# Mutational analysis of a minibinder against a DUF503 domain-containing protein

The target is a DUF503 domain-containing protein from a Thermoleophilia bacterium.

Target sequence: MTRTRDQGFAGLLVVDLTLPGSQSLKDKRSPLRSIRQRLRDAGFSVAEVAHHDTWQRAQLAISVVARTAGDVDRLLDEAVRMCDRPDVDIVVRQHNVIGMDEL

Starting binder sequence: KKKKKSAEEYVQAKRDDFLLWAAAALGLDEGEDEEDEDEEDDGEVEVKEFVRNMIRNLRRFGDWDEEDLQRFAIRFLEMIMKS

Predicted starting complex, target first:
């Protein structure tokens, strides 16, 4: 059990997305699907955690794991940029980093 | 009331279920961990997989014991509950 070299940090990003041009649940699904796919392709874990039945809103929880807190912080900033599209407004609700060695 | 719901309301209403589920996903608890036959809530299914993937990735970074992973998962879920 060697902990001096085995370090991991996890980040949590919670964002509220508003899609003011959406006129149906079908219209909402396409931009969300695109954002989630971009995030997954970049190595993030993504879940929709609120506003499932609201066609102009969604809330996503996004997480990533890295070896340093600085890398997690930088990756979460990139995740916010990956949610950025002209048809979506973004509000960051949480941006948190936790190290496993600090539990 | 109707449908749902802020993330805060969802997570608080499912808090005990989430804690049991996190423990079962880690294999730390023999509690009832049934895959939902009917997706009673799409958000719950996504959160389960979200936490499981995060824990799986953490295990690739080190050899943490199961208690530490369980405490981490619970704390992570509590952060989602915070507004």
């Amino acid at each position: 059990m060697t902990r001096t070299r085995d370090q991991g940090f996890a980040g949590l990003l919670v964002v509220d997305l508003t899609l003011p041009g959406s006129q149906s649940l079908k219209d909402k699904r396409s931009p969300l699907r695109s954002i989630r796919q971009r995030l997954r392709d970049a190595g993030f874990s993504v879940a929709e955690v609120a506003h499932h039945d609201t066609w102009q809103r969604a809330q996503l929880a996004i997480s990533v794991v890295a070896r340093t807190a600085g890398d997690v912080d930088r990756l979460l900033d990139e995740a916010v940029r990956m949610c950025d599209r002209p048809d979506v407004d973004i509000v960051v609700r949480q941006h948190n980093v936790i190290g496993m060695d600090e539990l | 009331k109707k449908k749902k719901k802020s993330a805060e309301e969802y997570v608080q209403a499912k808090r005990d279920d989430f804690l049991l589920w996190a423990a079962a996903a880690l294999g730390l608890d023999e509690g009832e961990d049934e895959e939902d036959e009917d997706e009673e809530d799409d958000g719950e299914v996504e959160v389960k997989e979200f936490v499981r993937n995060m824990i799986r990735n953490l295990r690739r970074f080190g050899d943490w014991d199961e208690e530490d992973l369980q405490r981490f998962a619970i704390r992570f879920l509590e952060m989602i509950m915070k507004s």

All structures and changes in binding described here are computed predictions, not laboratory measurements.

1. The first variant combines E46R and F61S in the binder's third helix. Glu46 forms a salt bridge with target Arg36 and a hydrogen bond to the backbone of Glu48, while Phe61 rests on target Val65, Ala66 and Arg67. With both mutations in place, predicted binding falls, and the starting design remains the parent. The variant cannot be placed reliably on the target. Charge reversal beside Arg36 and loss of the ring are both plausible causes.

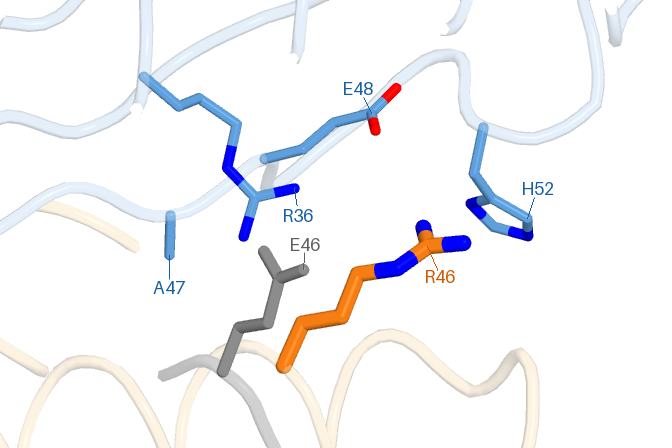
E46R near target Arg36, Ala47, Glu48 and His52, with the old side chain gray, the new one orange and target residues blue. Here and below, any dashes link polar atoms that lie close in one sampled model; the description keeps to bonds found in a majority of the models.

2. The next mutations are E46I, F50V and D68N. Glu46 supplies the salt bridge, Phe50 covers target strand residues Ser45 to Ala47 and Ala61 to Ser63, and Asp68 grazes target Arg3, Met100 and Leu103. The modelled effect is a looser hold, and the variant is discarded. No dependable complex emerges. Isoleucine cannot form a salt bridge and valine may be too short to cover the strands, but these effects are not separated.

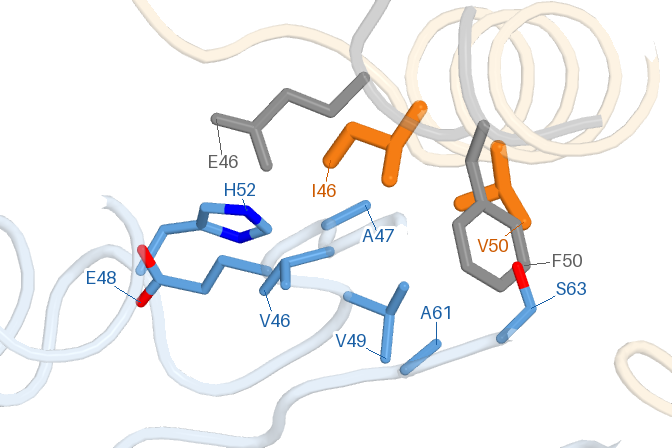
F50V and E46I, with target Val46 to Val49, His52, Ala61 and Ser63.

3. L58K and L69E replace two binder leucines, of which Leu58 contacts target Val65 and Met100 and Leu69 only brushes Met100. Predicted binding is down against the parent, which is retained. The binding geometry is uncertain, but charged groups probably suit this nonpolar patch poorly, since burying them means stripping away their water.

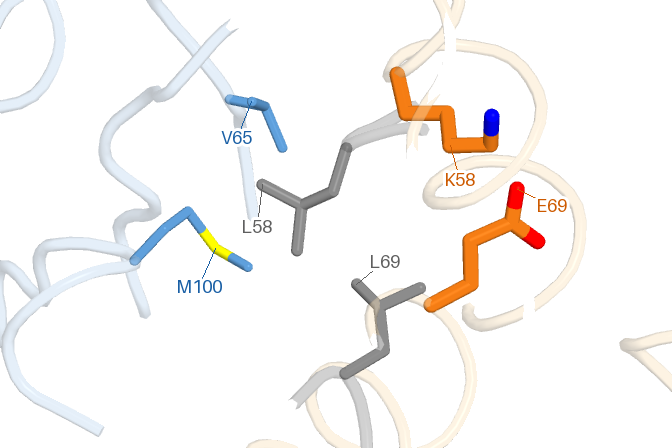
L58K and L69E beside target Val65 and Met100.

4. F50L alone alters the binder residue lying across target Ser45 to Ala47 and Ala61 to Ser63. Compared with the parent, it produces far tighter predicted binding and is carried forward. Leu50 keeps all these partners except Ile62, and binder Met54, Leu58 and Phe72 gain contacts with target Ala10, Gly8 and Gly99, respectively. A smaller side chain that is still hydrophobic may let the helices settle more closely onto the strands.

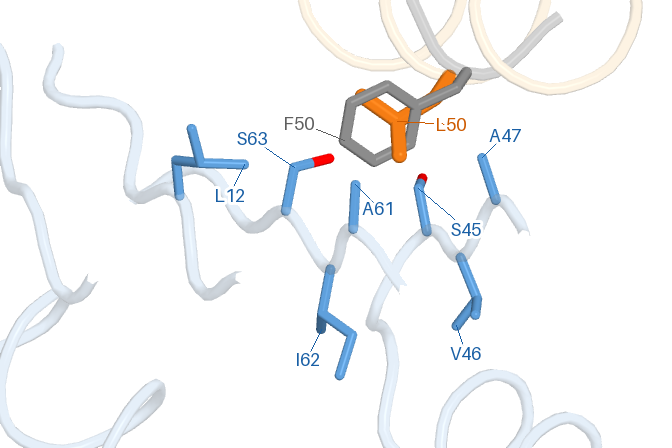
F50L among target Leu12, Ser45 to Ala47 and Ala61 to Ser63.

5. E78S, in the binder's fourth helix, removes a glutamate that has no lasting contact with the target. With it in place, computed binding stays level and the parent stands. Ser78 also finds no partner, suggesting that this position contributes little to the interface.

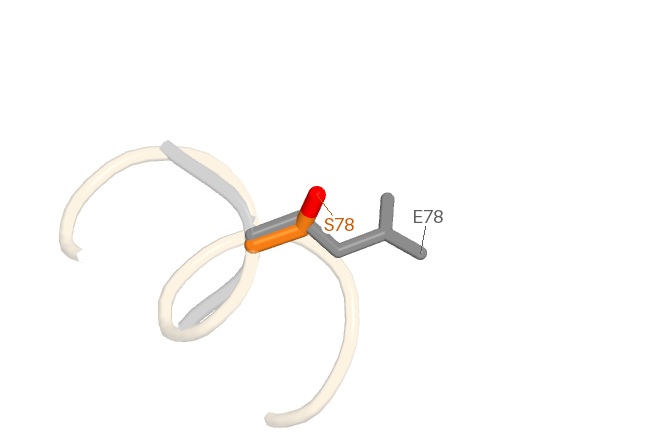
E78S, with no target residue close enough to be drawn.

6. This variant carries N53V, F72L and F76L. Asn53 lightly touches target Ser45; Phe72 meets target Ala10, Ile98 to Met100 and Leu103; and Phe76 meets target Ala10 to Leu12 and Ser63. The predicted hold is neither tighter nor looser, so the parent is kept. Leu72 preserves most of the ring's contacts, whereas Leu76 retains only target Leu12. Elsewhere, gains at target Val49 and Leu103 may offset losses at Ala10 and Val65.

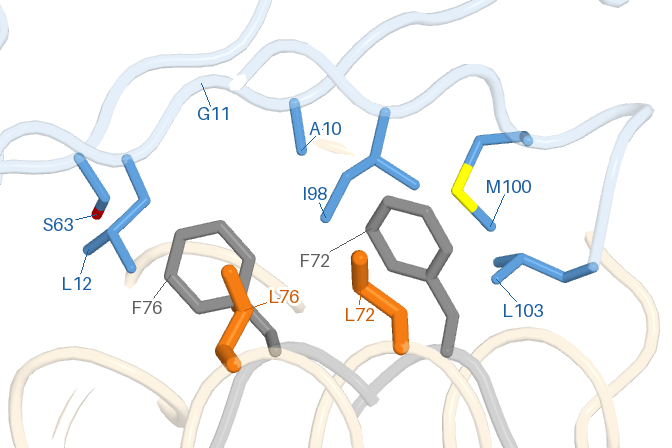
F72L and F76L, with target Ala10 to Leu12, Ser63, Ile98, Met100 and Leu103.

7. G62E and K82P change a binder loop glycine that skims target Arg5 and a helical lysine that skims target Gln94. Modelled binding is flat against the parent, and neither mutation is adopted. Glu62 forms a salt bridge with target Arg3 and backbone hydrogen bonding with Asp6, while Pro82 has no persistent partner. The like charge of Asp6, together with rearranged packing nearby, may cancel the benefit.

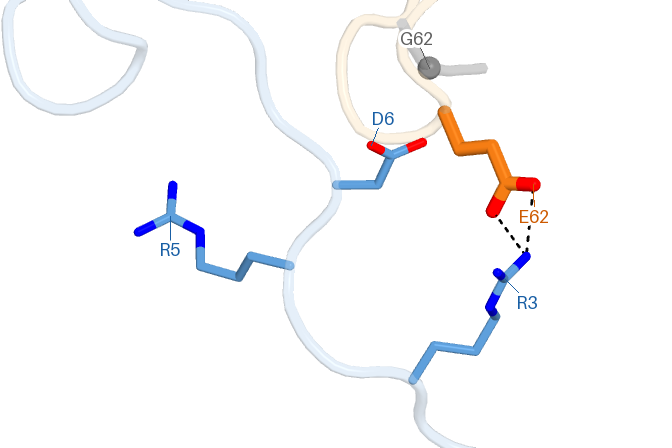
G62E beside target Arg3, Arg5 and Asp6.

8. D42R is paired with M79I. Asp42 just reaches target His52, and Met79 lies against target Leu12, Asn96 and Ile98, with a backbone hydrogen bond to Gln94. The pair produces tighter predicted binding than the parent and replaces it. Arg42 now rests on His52, while Ile79 contacts Leu12, Gln94 and Asn96 without the hydrogen bond. The binder also gains contacts at target Val49 and Leu103. Arginine's longer reach or isoleucine's compact packing could be responsible.

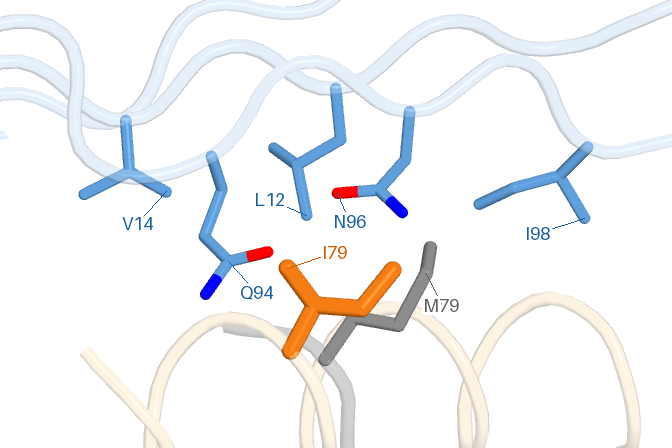
M79I, with target Leu12, Val14, Gln94, Asn96 and Ile98.

9. R42I, L50W and F61H all lie in the binder's third helix. Arg42 contacts target His52, Leu50 the strands around target Ala47 and Ala61, and Phe61 target Gln7 and Val65 to Arg67. With these mutations in place, predicted binding falls sharply, and the parent is retained. No trustworthy arrangement is obtained. Since leucine outperforms phenylalanine at position 50, crowding by tryptophan is a likely cause, though the other mutations may contribute.

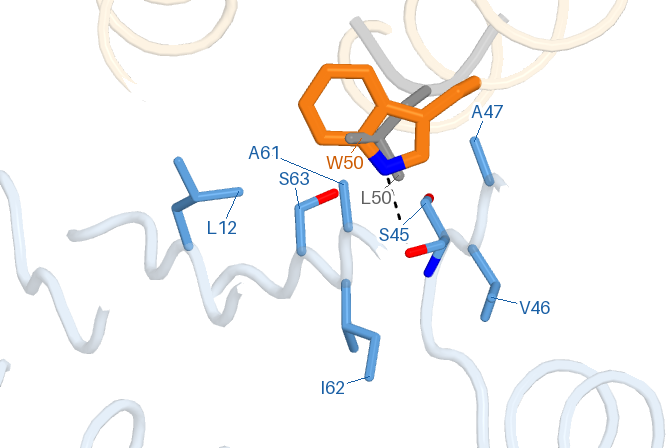
L50W among target Leu12, Ser45 to Ala47 and Ala61 to Ser63.

10. F61L, F72L and R75L introduce three leucines. Phe61 touches target Gln7 and Val65 to Arg67; Phe72 touches target Ala10, Ile98, Gly99 and Leu103; and Arg75 lies on target Ile98 and Leu103 and pairs with Glu102. The computed hold is tighter, and this variant becomes the parent. Leu61 keeps Val65 to Arg67 and adds a backbone hydrogen bond to Arg67, Leu72 loses only Gly99, and Leu75 retains only Ile98. Binder Leu58 also regains a contact with target Met100. A better nonpolar fit may outweigh the lost salt bridge, but no single leucine can be credited.

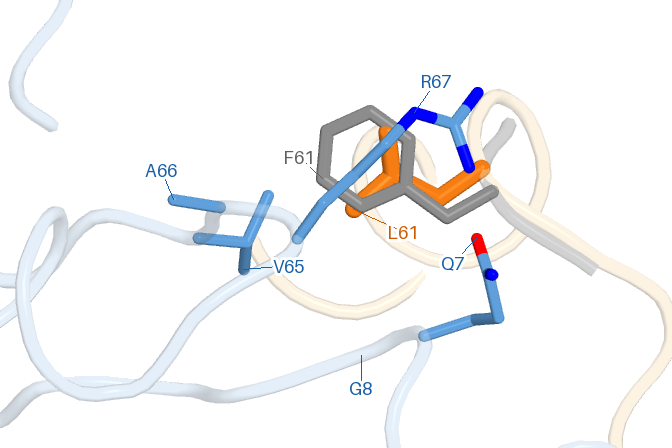
F61L, with target Gln7, Gly8 and Val65 to Arg67.

11. L69M and L72Q alter Leu69, at the fringe of target Met100, and Leu72, seated among target Ala10, Ile98 and Leu103. Predicted binding is far down against the parent, and both are discarded. Met69 remains peripheral, while Gln72 contacts Ile98, Met100 and Leu103 and hydrogen bonds to the Ile98 backbone. That bond probably fails to repay the cost of burying an amide among hydrophobic side chains, although L72Q is not tested alone.

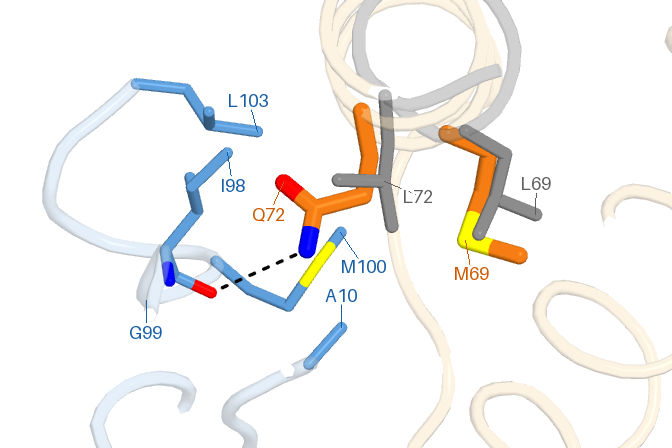
L72Q and L69M, with target Ala10, Ile98 to Met100 and Leu103.

12. F18R and W21A replace two aromatic residues in the binder's second helix, neither in sustained contact with the target. Compared with the parent, they produce tighter modelled binding and are carried forward. Arg18 and Ala21 likewise have no regular target partners, so the contacts do not explain the gain.

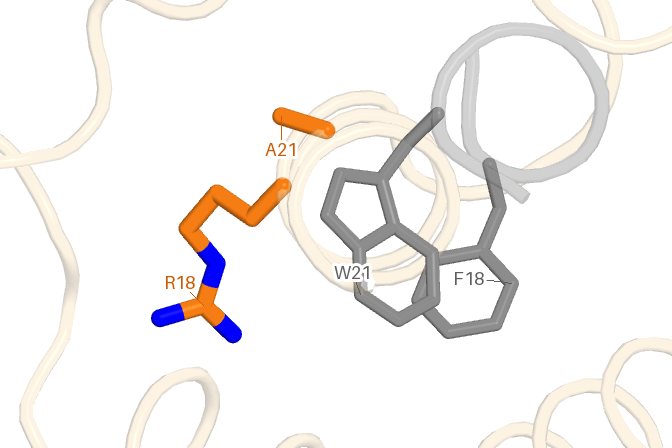
F18R and W21A, with the old binder laid onto the new pose and no target residue near enough to be drawn.

13. N53E changes the binder asparagine that grazes target Ser45. With it in place, predicted binding stays level and the parent is unchanged. Glu53 lies against Ser45 and hydrogen bonds to it, but this bond may merely replace one with water.

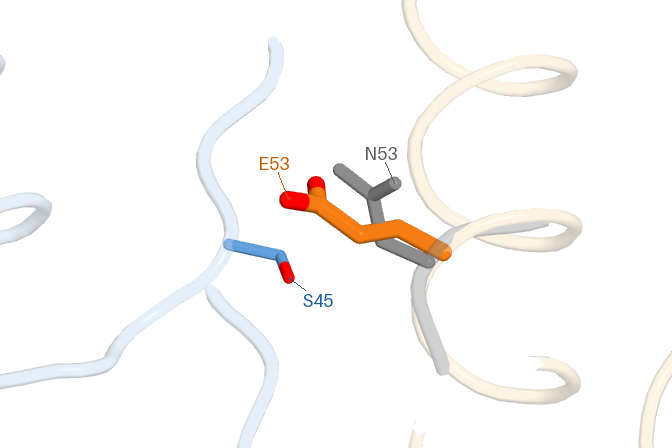
N53E beside target Ser45.

14. The mutations here are L72S and F76N. Leu72 contacts target Ala10, Ile98 and Leu103, and Phe76 contacts target Ala10, Leu12, Ser63 and Ile98. The expected hold is far looser, and the variant is set aside. Its position on the target is unresolved. Two smaller, polar side chains presumably leave this largely hydrophobic surface poorly covered.

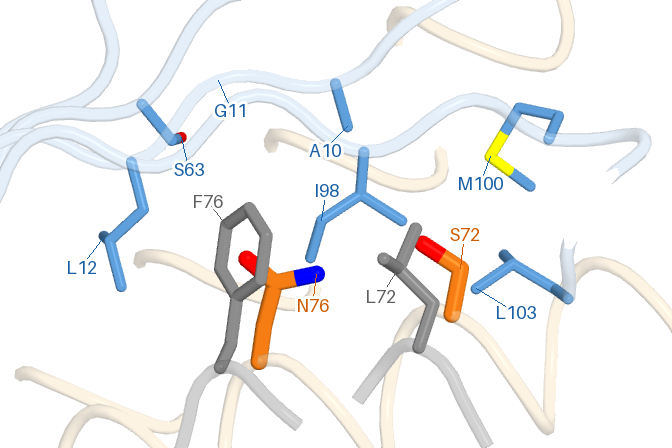
F76N and L72S, with target Ala10 to Leu12, Ser63, Ile98, Met100 and Leu103.

15. G27A, D33F and K82N affect two binder loop positions and the end of the fourth helix, none consistently touching the target. Computed binding is flat against the parent, which is kept. The new residues do not engage the target either, which probably accounts for the result.

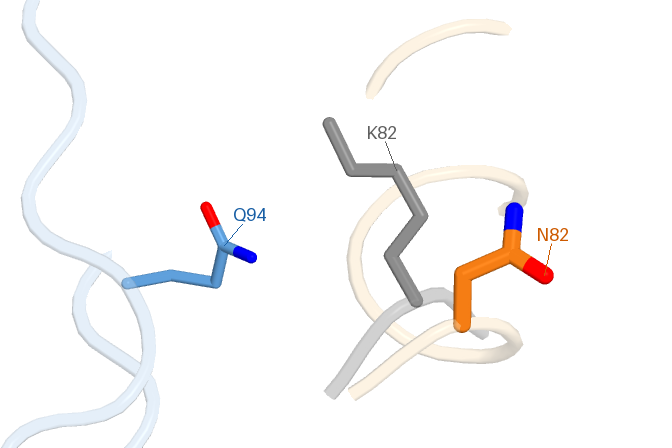
K82N, with target Gln94.

16. N53E is combined with D68T. Asn53 brushes target Ser45, and Asp68 now rests on target Leu103. Compared with the parent, the pair produces equivalent predicted binding and is not adopted. Glu53 again hydrogen bonds to Ser45, and Thr68 keeps Leu103. Gains elsewhere at target Met100 and Leu103 may balance losses at Ile62 and Ala10.

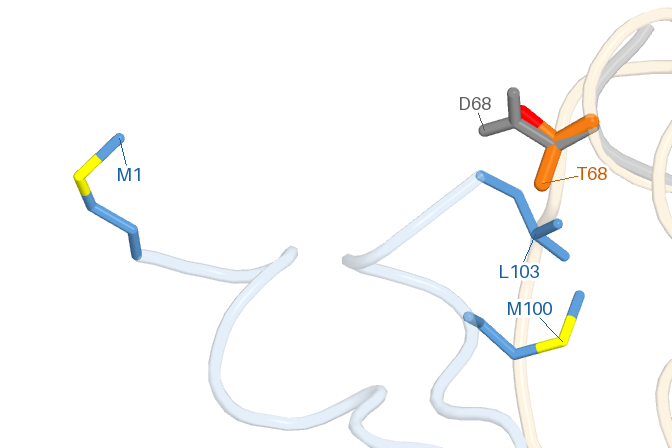
D68T, with target Met1, Met100 and Leu103.

The best design overall is variant 12, which carries F18R, W21A, D42R, F50L, F61L, F72L, R75L and M79I. Its interface is modelled with confidence, and its predicted binding is far better than that of the starting design.

Final binder sequence: KKKKKSAEEYVQAKRDDRLLAAAAALGLDEGEDEEDEDEEDRGEVEVKELVRNMIRNLRRLGDWDEEDLQRLAILFLEIIMKS

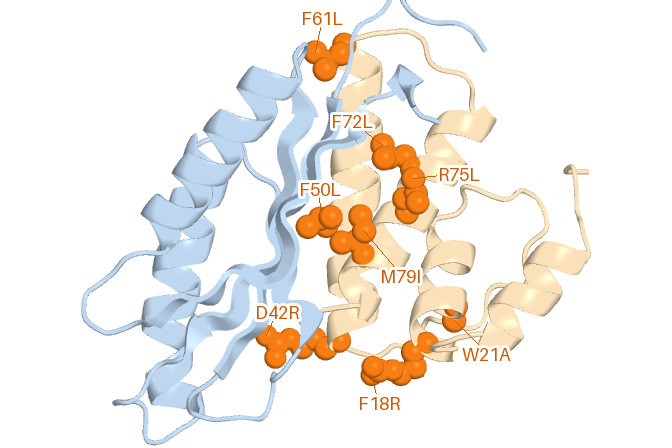
The whole final complex, with the target pale blue, the binder pale orange and side chains that differ from the start shown as orange spheres.

The predictions favor a binder whose third and fourth helices lay hydrophobic side chains across the target's strands. The clearest preference is for leucine at binder position 50, over target Ser45 to Ala47 and Ala61 to Ser63. It surpasses phenylalanine as a single mutation, while valine and tryptophan appear only in poorer combinations. Binder Met54, Leu58, Leu61 and Trp64 extend this surface over target Ala10, Val65 to Arg67 and Met100. In the fourth helix, Leu72, Phe76, Ile79 and Ile80 cover the region of target Ala10, Leu12, Ile98 and Leu103. Leucine also appears tolerated at binder position 76.

Charge is accommodated where the target offers a complement: in the final model, binder Glu46 pairs with target Arg36, and binder Arg42 with target Glu48. The predictions argue against replacing Glu46, enlarging Leu50, or placing polar or charged side chains at binder positions 58, 61, 72 and 76, although this evidence comes from combined mutations. Added polar bonds at binder positions 53 and 62 bring no predicted gain, so the models chiefly favor well-fitted nonpolar packing on the target's strands.